# Side-chain swaps in a minibinder against a bacterial DNA repair methyltransferase

The target is a bacterial methylated-DNA--protein-cysteine methyltransferase, or possibly one domain of it, and the binder is a helical protein of 81 residues. All structures and binding effects described here are computed, with no experimental measurement behind them.

Target sequence: MSSIFQSIHKLVAKIPPGRVATYGQIAAMLGVPGGARTVGWAMHGLPEGSEVPWHRVVGAGGLVRLPEFEGKAVQVILLRQEDVEVDGRGRIDLERFQWTAE

Starting design: MSSKSLRFRLANGFNSQYKDLVRFIENSPSLSEEKKEDFKKRARSIYKDRFLERLPSATEENLDEFAEMLDEFKEIRREVQ

Predicted structure:
């Protein structure tokens, strides 16, 4: 696993319950070459049994864009359990729920 | 791809939620150590005795069973408060 993937995983691990971050936000915070796309690959590469809260990373504009066959419903369930509101189209109000990392 | 990815995502999401719940219990300012252990035992039972037993059977069609387990984590959180 590359050191940039490890850095992405460590940062995502800091997102608290009830908050979300976009792929682009994570990429910008770390200066990731390849931007949001590299963050996506890092999330896809998480090992089995990982405690990294992958479900708290969402698409641009707060959109849960996973195909239904790849776990969209799972992500929505996990977010709603943390009281993150997800509407019927998979959108999250980032003004209310976006992580403001320090 | 699809069912393996679904089970993988579900397992990792539950791991995250379980970790957060255990931390929440341990950091409670109002619970005795005995009560903290009782709540952690309940959370562990849901995770080990139910979630792990059902995970191999997870599909898009039965996700409500897993949502119910997450609701029980949420109930524990409410009781700890």
């Amino acid at each position: 696993m590359s050191s940039i993937f490890q850095s992405i995983h460590k940062l995502v691990a800091k997102i608290p319950p009830g908050r979300v971050a976009t792929y682009g936000q994570i990429a910008a915070m770390l200066g990731v070459p390849g931007g949001a796309r590299t963050v996506g690959w890092a999330m896809h590469g998480l090992p089995e049994g990982s405690e990294v809260p992958w479900h708290r990373v969402v698409g641009a504009g707060g959109l849960v864009r996973l195909p239904e066959f790849e776990g969209k419903a799972v992500q929505v369930i996990l977010l709603r359990q943390e009281d993150v509101e997800v509407d019927g189209r998979g959108r999250i109000d980032l003004e209310r729920f976006q992580w403001t990392a320090e | 791809m699809s069912s393996k990815s679904l089970r993988f995502r579900l397992a990792n999401g539950f791991n995250s939620q379980y970790k957060d719940l255990v931390r929440f219990i341990e950091n409670s300012p109002s619970l005795s150590e005995e009560k903290k252990e009782d709540f952690k035992k309940r959370a562990r039972s849901i995770y080990k005795d139910r979630f792990l037993e059902r995970l191999p059977s997870a599909t898009e069609e039965n996700l409500d069973e897993f949502a119910e387990m997450l609701d029980e984590f949420k109930e524990i959180r409410r009781e700890v408060q």

The binder meets the target mainly through helix 1. There, Arg9 lies against target Trp54 and Leu66, while Phe8, Asn12, Asn15, Ser16 and Lys19 follow the target loop from Pro47 to Pro53. Binder Leu6 and Leu10 touch target Val74, and binder Asp20 pairs with target Arg56. Helix 3 lays Leu63, Leu70 and Lys74 along the target stretch from Val74 to Asp83.

Each variant is made from, and compared with, the parent sequence, meaning the best design up to that point.

## 1. R9E + Q17E

R9E + Q17E is predicted to bind far worse. In the parent, binder Arg9 hydrogen-bonds to target Trp54 and Glu70, and binder Gln17 to target Leu78 and Glu82. The variant has no reliable pose. Repulsion between the new glutamates and the target's acidic residues is plausible, though neither swap can be blamed separately.

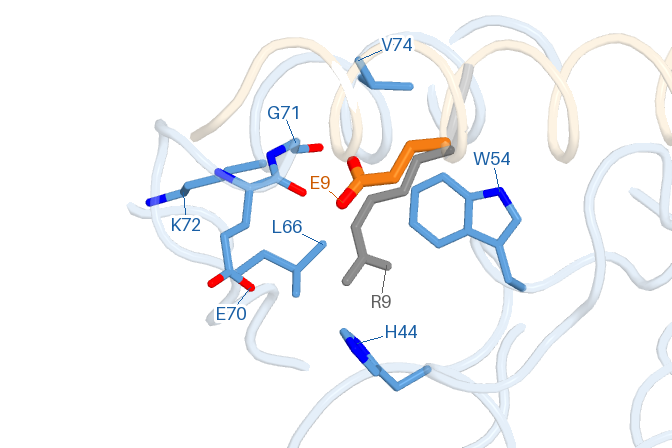
R9E laid onto the parent's pose near target Trp54, Leu66 and Glu70, with the old side chain gray, the new one orange and target residues blue. Throughout, dashed lines are the polar contacts of just the one model drawn; only those that persist from model to model count as bonds in the text.

## 2. S5K

With S5K, predicted affinity is lower. Binder Ser5, in the loop before helix 1, only grazes target Glu70. A lysine might seem a good partner for that acid, but the variant cannot be placed with confidence, and the contacts do not explain the loss.

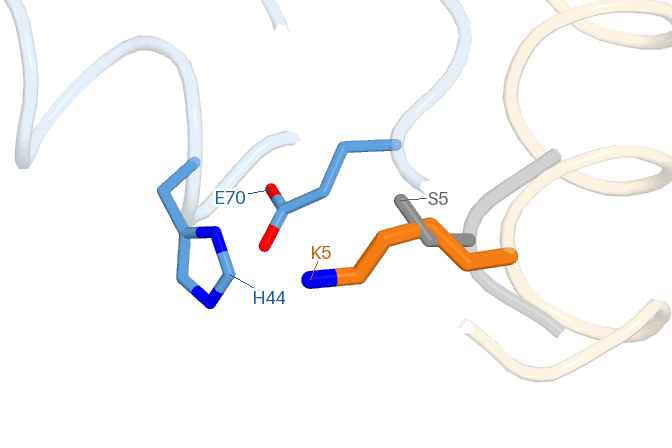
S5K with target His44 and Glu70.

## 3. N12F

N12F is predicted to diminish binding greatly. Binder Asn12 hydrogen-bonds to the backbone of target Pro47, Gly49 and Ser50. Phenylalanine is bulkier and its ring cannot make these bonds, so the swap probably removes a polar anchor in the loop. No dependable pose emerges.

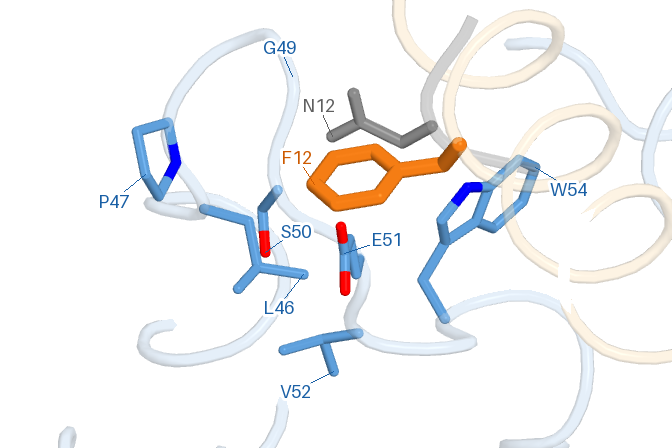
N12F beside the target loop containing Pro47, Gly49 and Ser50.

## 4. N12A + K19H

The pair N12A + K19H is predicted to bind worse, and its placement is uncertain. Alanine lacks the amide with which binder Asn12 holds the target loop, while histidine replaces binder Lys19 beside target Glu51 with a shorter, mostly neutral group. Either loss could contribute.

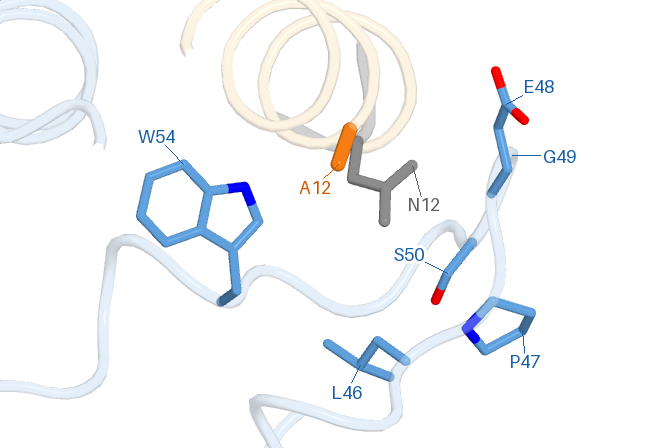
N12A with target Pro47, Gly49 and Ser50.

## 5. L70Y + K74R

Predicted affinity is lower for L70Y + K74R. On helix 3 of the parent, Leu70 rests against target Gln81 and Lys74 forms a salt bridge with target Asp83. Arginine preserves the charge, but both swaps add bulk. Without a trustworthy pose, poor fit remains only a possibility.

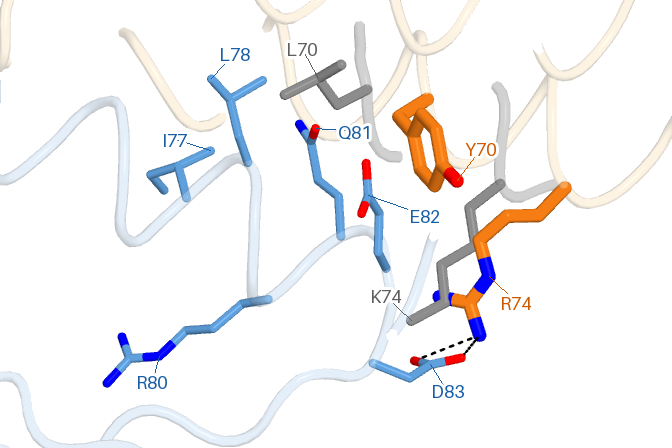
L70Y + K74R near target Ile77, Gln81 and Asp83.

## 6. L63F

L63F is predicted to diminish binding. Binder Leu63 sits against Val74 and Ile77 on a target helix. Phenylalanine is also hydrophobic, so its larger, flatter shape may be what suits this aliphatic patch less well, although the model settles on no clear arrangement.

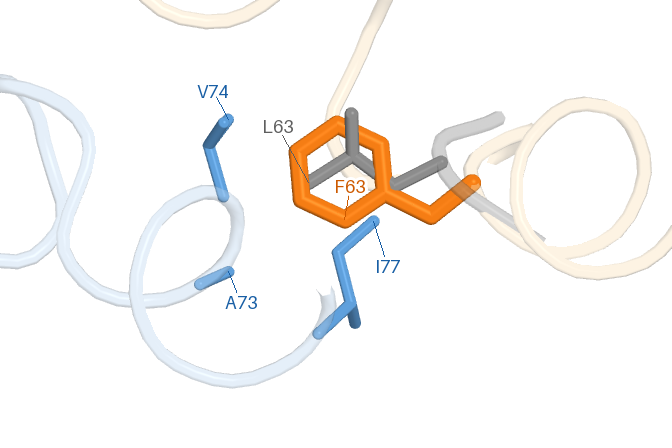
L63F facing target Ala73, Val74 and Ile77.

## 7. M1Y + L70H

For M1Y + L70H, predicted affinity is much lower. In the parent, binder Met1 touches target Glu70, and binder Leu70 touches target Gln81. Both become rings with polar groups, which might disturb that packing, but the pose is unreliable and the two effects cannot be separated.

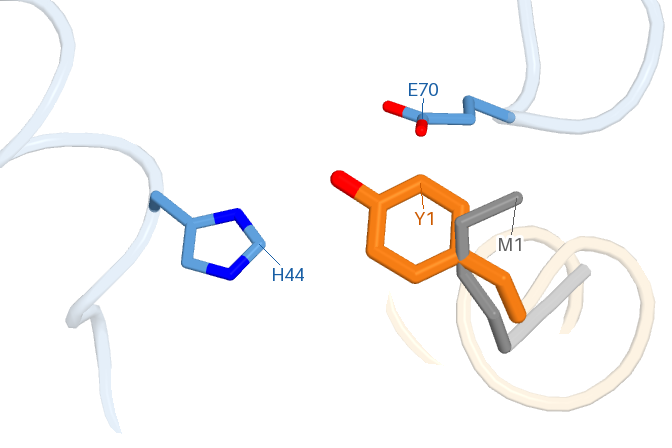
M1Y superimposed on the parent's pose, with target His44 and Glu70.

## 8. N12S + S16K

N12S + S16K is predicted to bind much worse, and no convincing complex results. Serine may be too short to reproduce the bonds from binder Asn12 to the target loop. Meanwhile, a long, charged lysine must fit where the small binder Ser16 meets target Pro53.

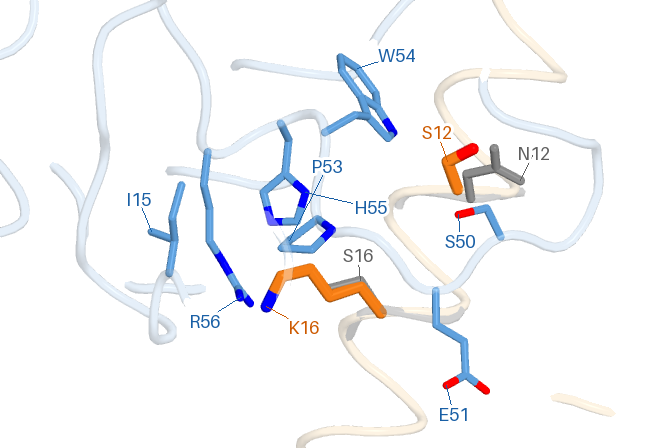
N12S + S16K laid onto the parent's pose near target Ser50, Glu51 and Pro53.

## 9. S2D

S2D leaves predicted affinity about the same. Binder position 2 only brushes target Phe69 with either side chain, and the contact between binder Met1 and target Glu70 disappears at no evident cost. The tip of the chain seems to contribute little, and the swap is not kept.

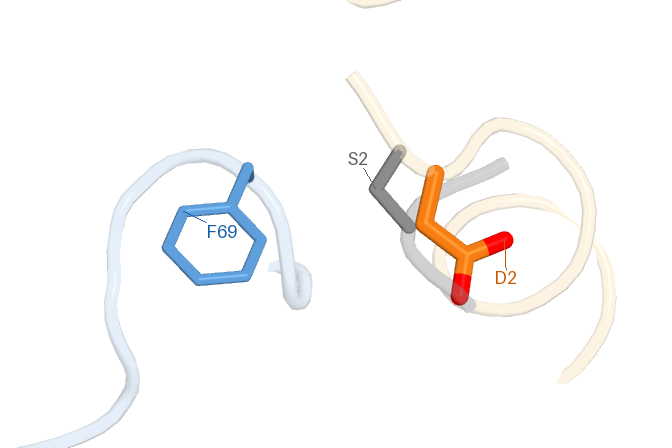
S2D next to target Phe69.

## 10. S16V + L70F

S16V + L70F is predicted to bind about as well as the parent. Binder Val16 keeps target Pro53 and adds Glu51 and His55, while binder Phe70 reaches target Ile77 and Leu78 as well as Gln81. However, binder Asn12 loses its bond to target Ser50, and binder Asn15 its contact with target Glu51. Gains and losses may cancel, and the parent sequence stays.

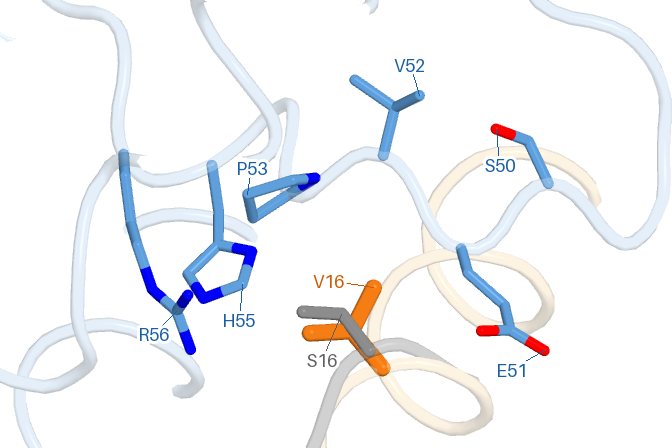
S16V among target Glu51, Pro53 and His55.

## 11. N15L + E53P

N15L + E53P is predicted to boost binding greatly. Binder position 15 trades a hydrogen bond to the backbone of target Gly49 for packing against that residue, and still touches target Glu51. That glutamate gains a hydrogen bond from binder Ser16 to its backbone and a salt bridge with binder Arg23, although binder Asn12 lets go of target Ser50.

Leucine may seat the loop more favorably. Binder position 53, in helix 2, has no lasting target contact before or after, but proline could act through the binder's own shape, so the credit belongs to the pair. Both swaps enter the parent sequence.

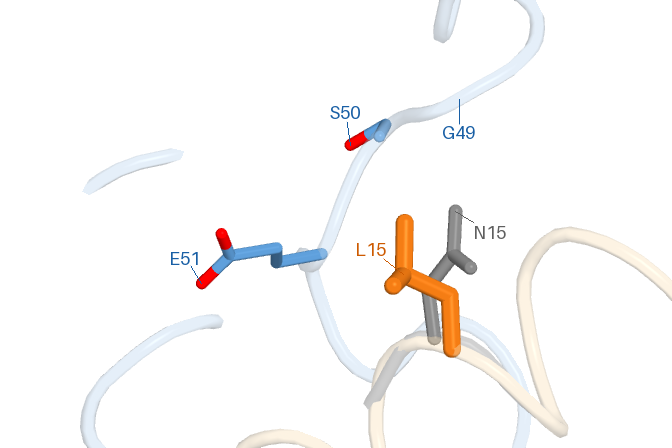
N15L against target Gly49, Ser50 and Glu51.

## 12. Q17Y

Q17Y is predicted to bind far worse than the new parent. There, binder Gln17 hydrogen-bonds to target Gln81, Glu82 and the backbone of Leu78. A tyrosine ring is probably too large for this spot against the target helix, though no reliable pose is available to show it.

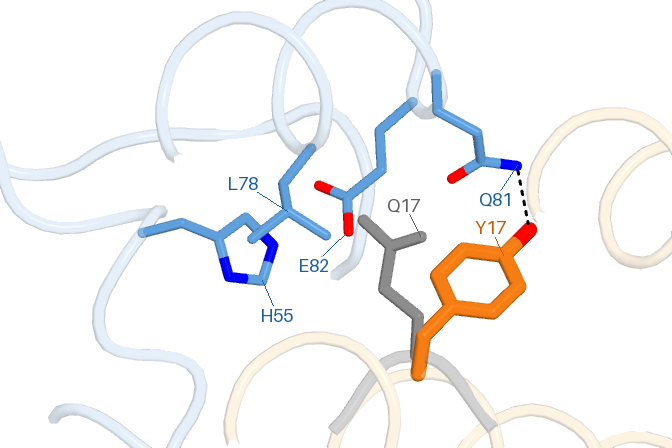
Q17Y with target His55, Leu78, Gln81 and Glu82.

## 13. D20E + A67M

Predicted affinity is lower with D20E + A67M. Like the aspartate, binder Glu20 touches target Pro17, pairs with target Arg56 and lies near the like-charged target Glu82. Binder Met67 packs against target Ile77, which alanine hardly reaches. These contacts offer no clear reason for the decline.

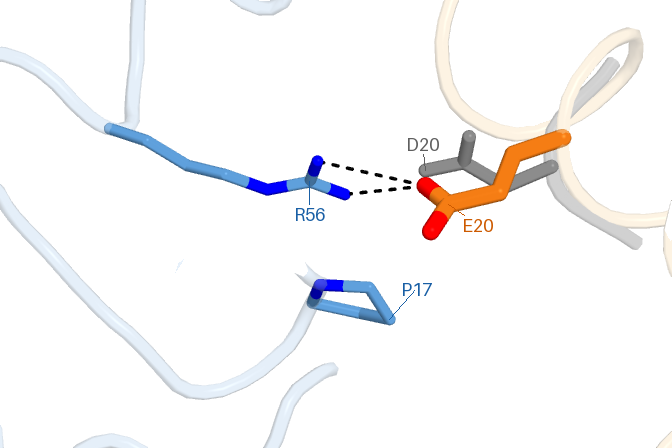
D20E beside target Pro17 and Arg56.

## 14. K4A + L6Y

K4A + L6Y is predicted to diminish binding. In this parent, binder Lys4 lies against target His44 and hydrogen-bonds to the backbone of target His44 and Leu46. Alanine gives up all of this. Binder Tyr6 retains target Val74 and adds Gly71, so the lost lysine is the likelier cause, though it is not tested alone.

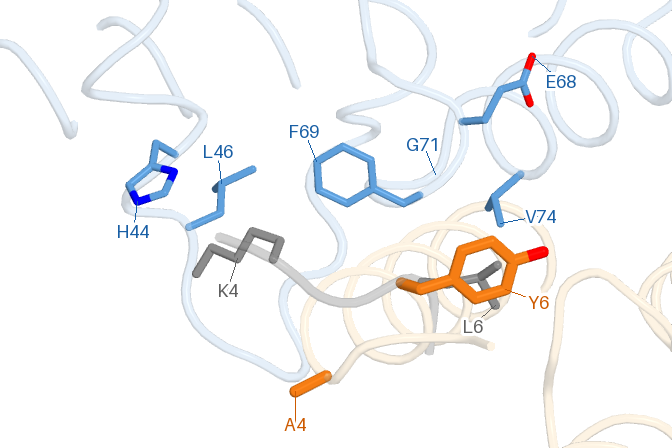
K4A + L6Y with target His44, Leu46, Gly71 and Val74.

## 15. D20G

The D20G variant is predicted to bind worse. Glycine loses both the salt bridge to target Arg56 and the contact with target Pro17, and it may also loosen binder helix 1. An acid here appears worthwhile despite the nearby target Glu82.

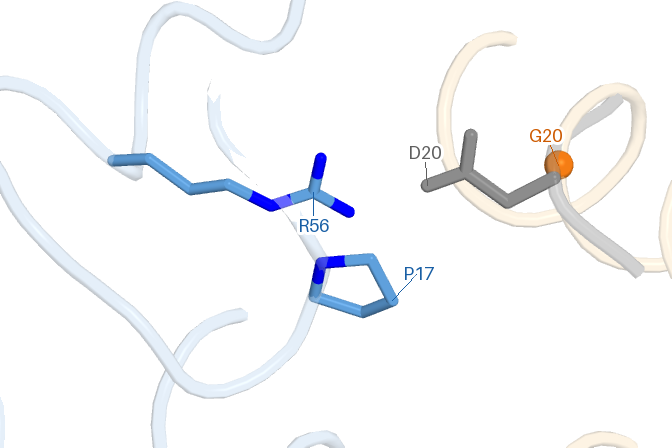
D20G opposite target Pro17 and Arg56.

## 16. D20E + F73H

With D20E + F73H, predicted affinity is essentially unchanged. Binder Glu20 keeps the bridge to target Arg56 but leaves target Pro17, and binder position 73 only skims target Gln81 either way. Glutamate thus seems tolerable, which casts suspicion on A67M in variant 13 without isolating it. Neither swap is carried forward.

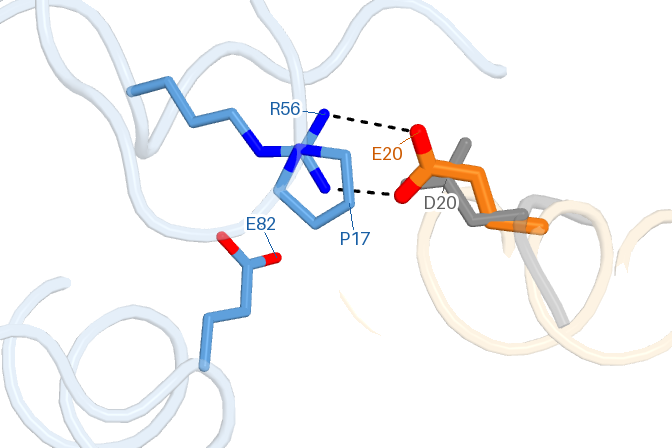
D20E with target Pro17, Arg56 and Glu82.

## 17. Q17V

Predicted affinity is higher with Q17V. Binder Val17 gives up glutamine's hydrogen bonds to target Leu78, Gln81 and Glu82 and simply rests on Gln81. Elsewhere, binder Glu60 gains contact with target Glu68.

A compact nonpolar group may fit more easily and avoid the cost of stripping water from an amide. That reading also agrees with the poor predictions for tyrosine and, as part of a pair, glutamate. Q17V joins the parent sequence.

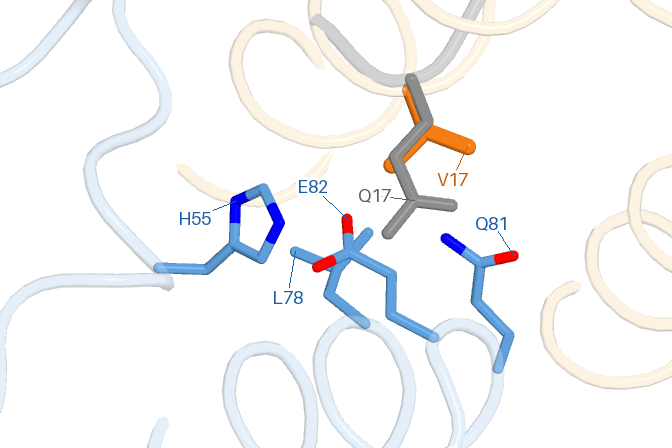
Q17V near target Leu78, Gln81 and Glu82.

## 18. G13L + S16I

G13L + S16I is predicted to diminish binding sharply, leaving the pose unresolved. Binder Gly13 lies just within reach of target Trp54 and Leu78, where leucine may not fit. Isoleucine removes the hydroxyl of binder Ser16, a residue that bonds to the backbone of target Glu51. The tolerance of valine in variant 10 hints at crowding from position 13, but that comparison involves a different parent.

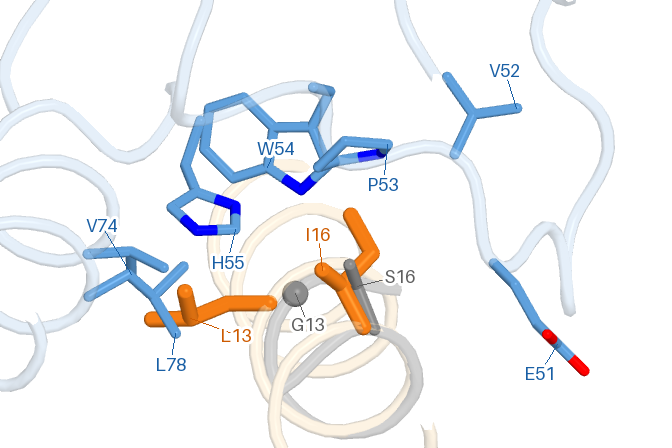
G13L + S16I overlaid on the parent's pose, with target Glu51, Pro53, Trp54 and Leu78.

## 19. N12M + K19Y

For N12M + K19Y, predicted affinity is far lower. Methionine cannot replace the hydrogen bonds from binder Asn12 to the backbone of target Pro47 and Gly49, and tyrosine removes the charge of binder Lys19 beside target Glu51. The pose is uncertain and either swap may matter, but the result matches the other losses involving position 12.

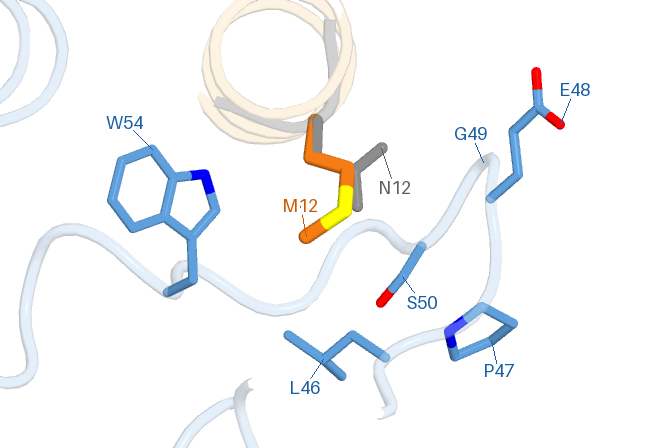
N12M beside target Pro47, Gly49 and Trp54.

## The resulting design and what the target wants

The best design overall is variant 17, which carries N15L + Q17V + E53P. Its interface is modelled with confidence, and it is predicted to bind far better than the starting design.

Final sequence: MSSKSLRFRLANGFLSVYKDLVRFIENSPSLSEEKKEDFKKRARSIYKDRFLPRLPSATEENLDEFAEMLDEFKEIRREVQ

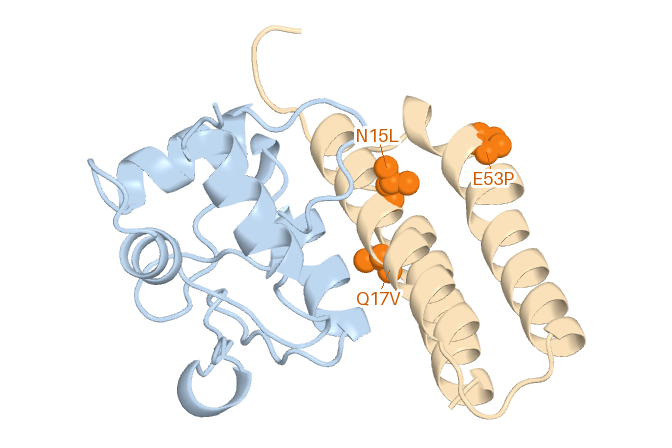
The whole final complex, with the target pale blue, the binder pale orange and the side chains changed by N15L + Q17V + E53P as orange spheres.

The predictions favor a binder whose first helix holds the target's Pro47 to Pro53 loop with both polar and nonpolar groups. Asparagine is favored at binder position 12, where it bonds to the loop backbone and where every variant that replaces it fares worse. Leucine at 15 is favored in combination with proline at 53, with binder Ser16, Lys19 and Arg23 gathered around target Glu51. Position 17 does best with a compact, nonpolar valine.

Around this core, the models favor an acid at binder position 20 for target Arg56. Paired swaps also suggest keeping binder Arg9 against target Trp54 and Glu70, binder Lys4 at the backbone of target His44 and Leu46, and a very small residue at position 13. On helix 3, binder Leu63, Ala67 and Leu70 supply nonpolar packing along the target helix, and binder Lys74 supplies a positive charge for target Asp83.

The predictions argue against the aromatic swaps tried at binder positions 12, 17 and 63, lysine at 5 and glycine at 20, and against placing acids at both 9 and 17. Extra contacts alone do not ensure higher predicted affinity on this surface, where the size and chemistry of each side chain appear to matter more.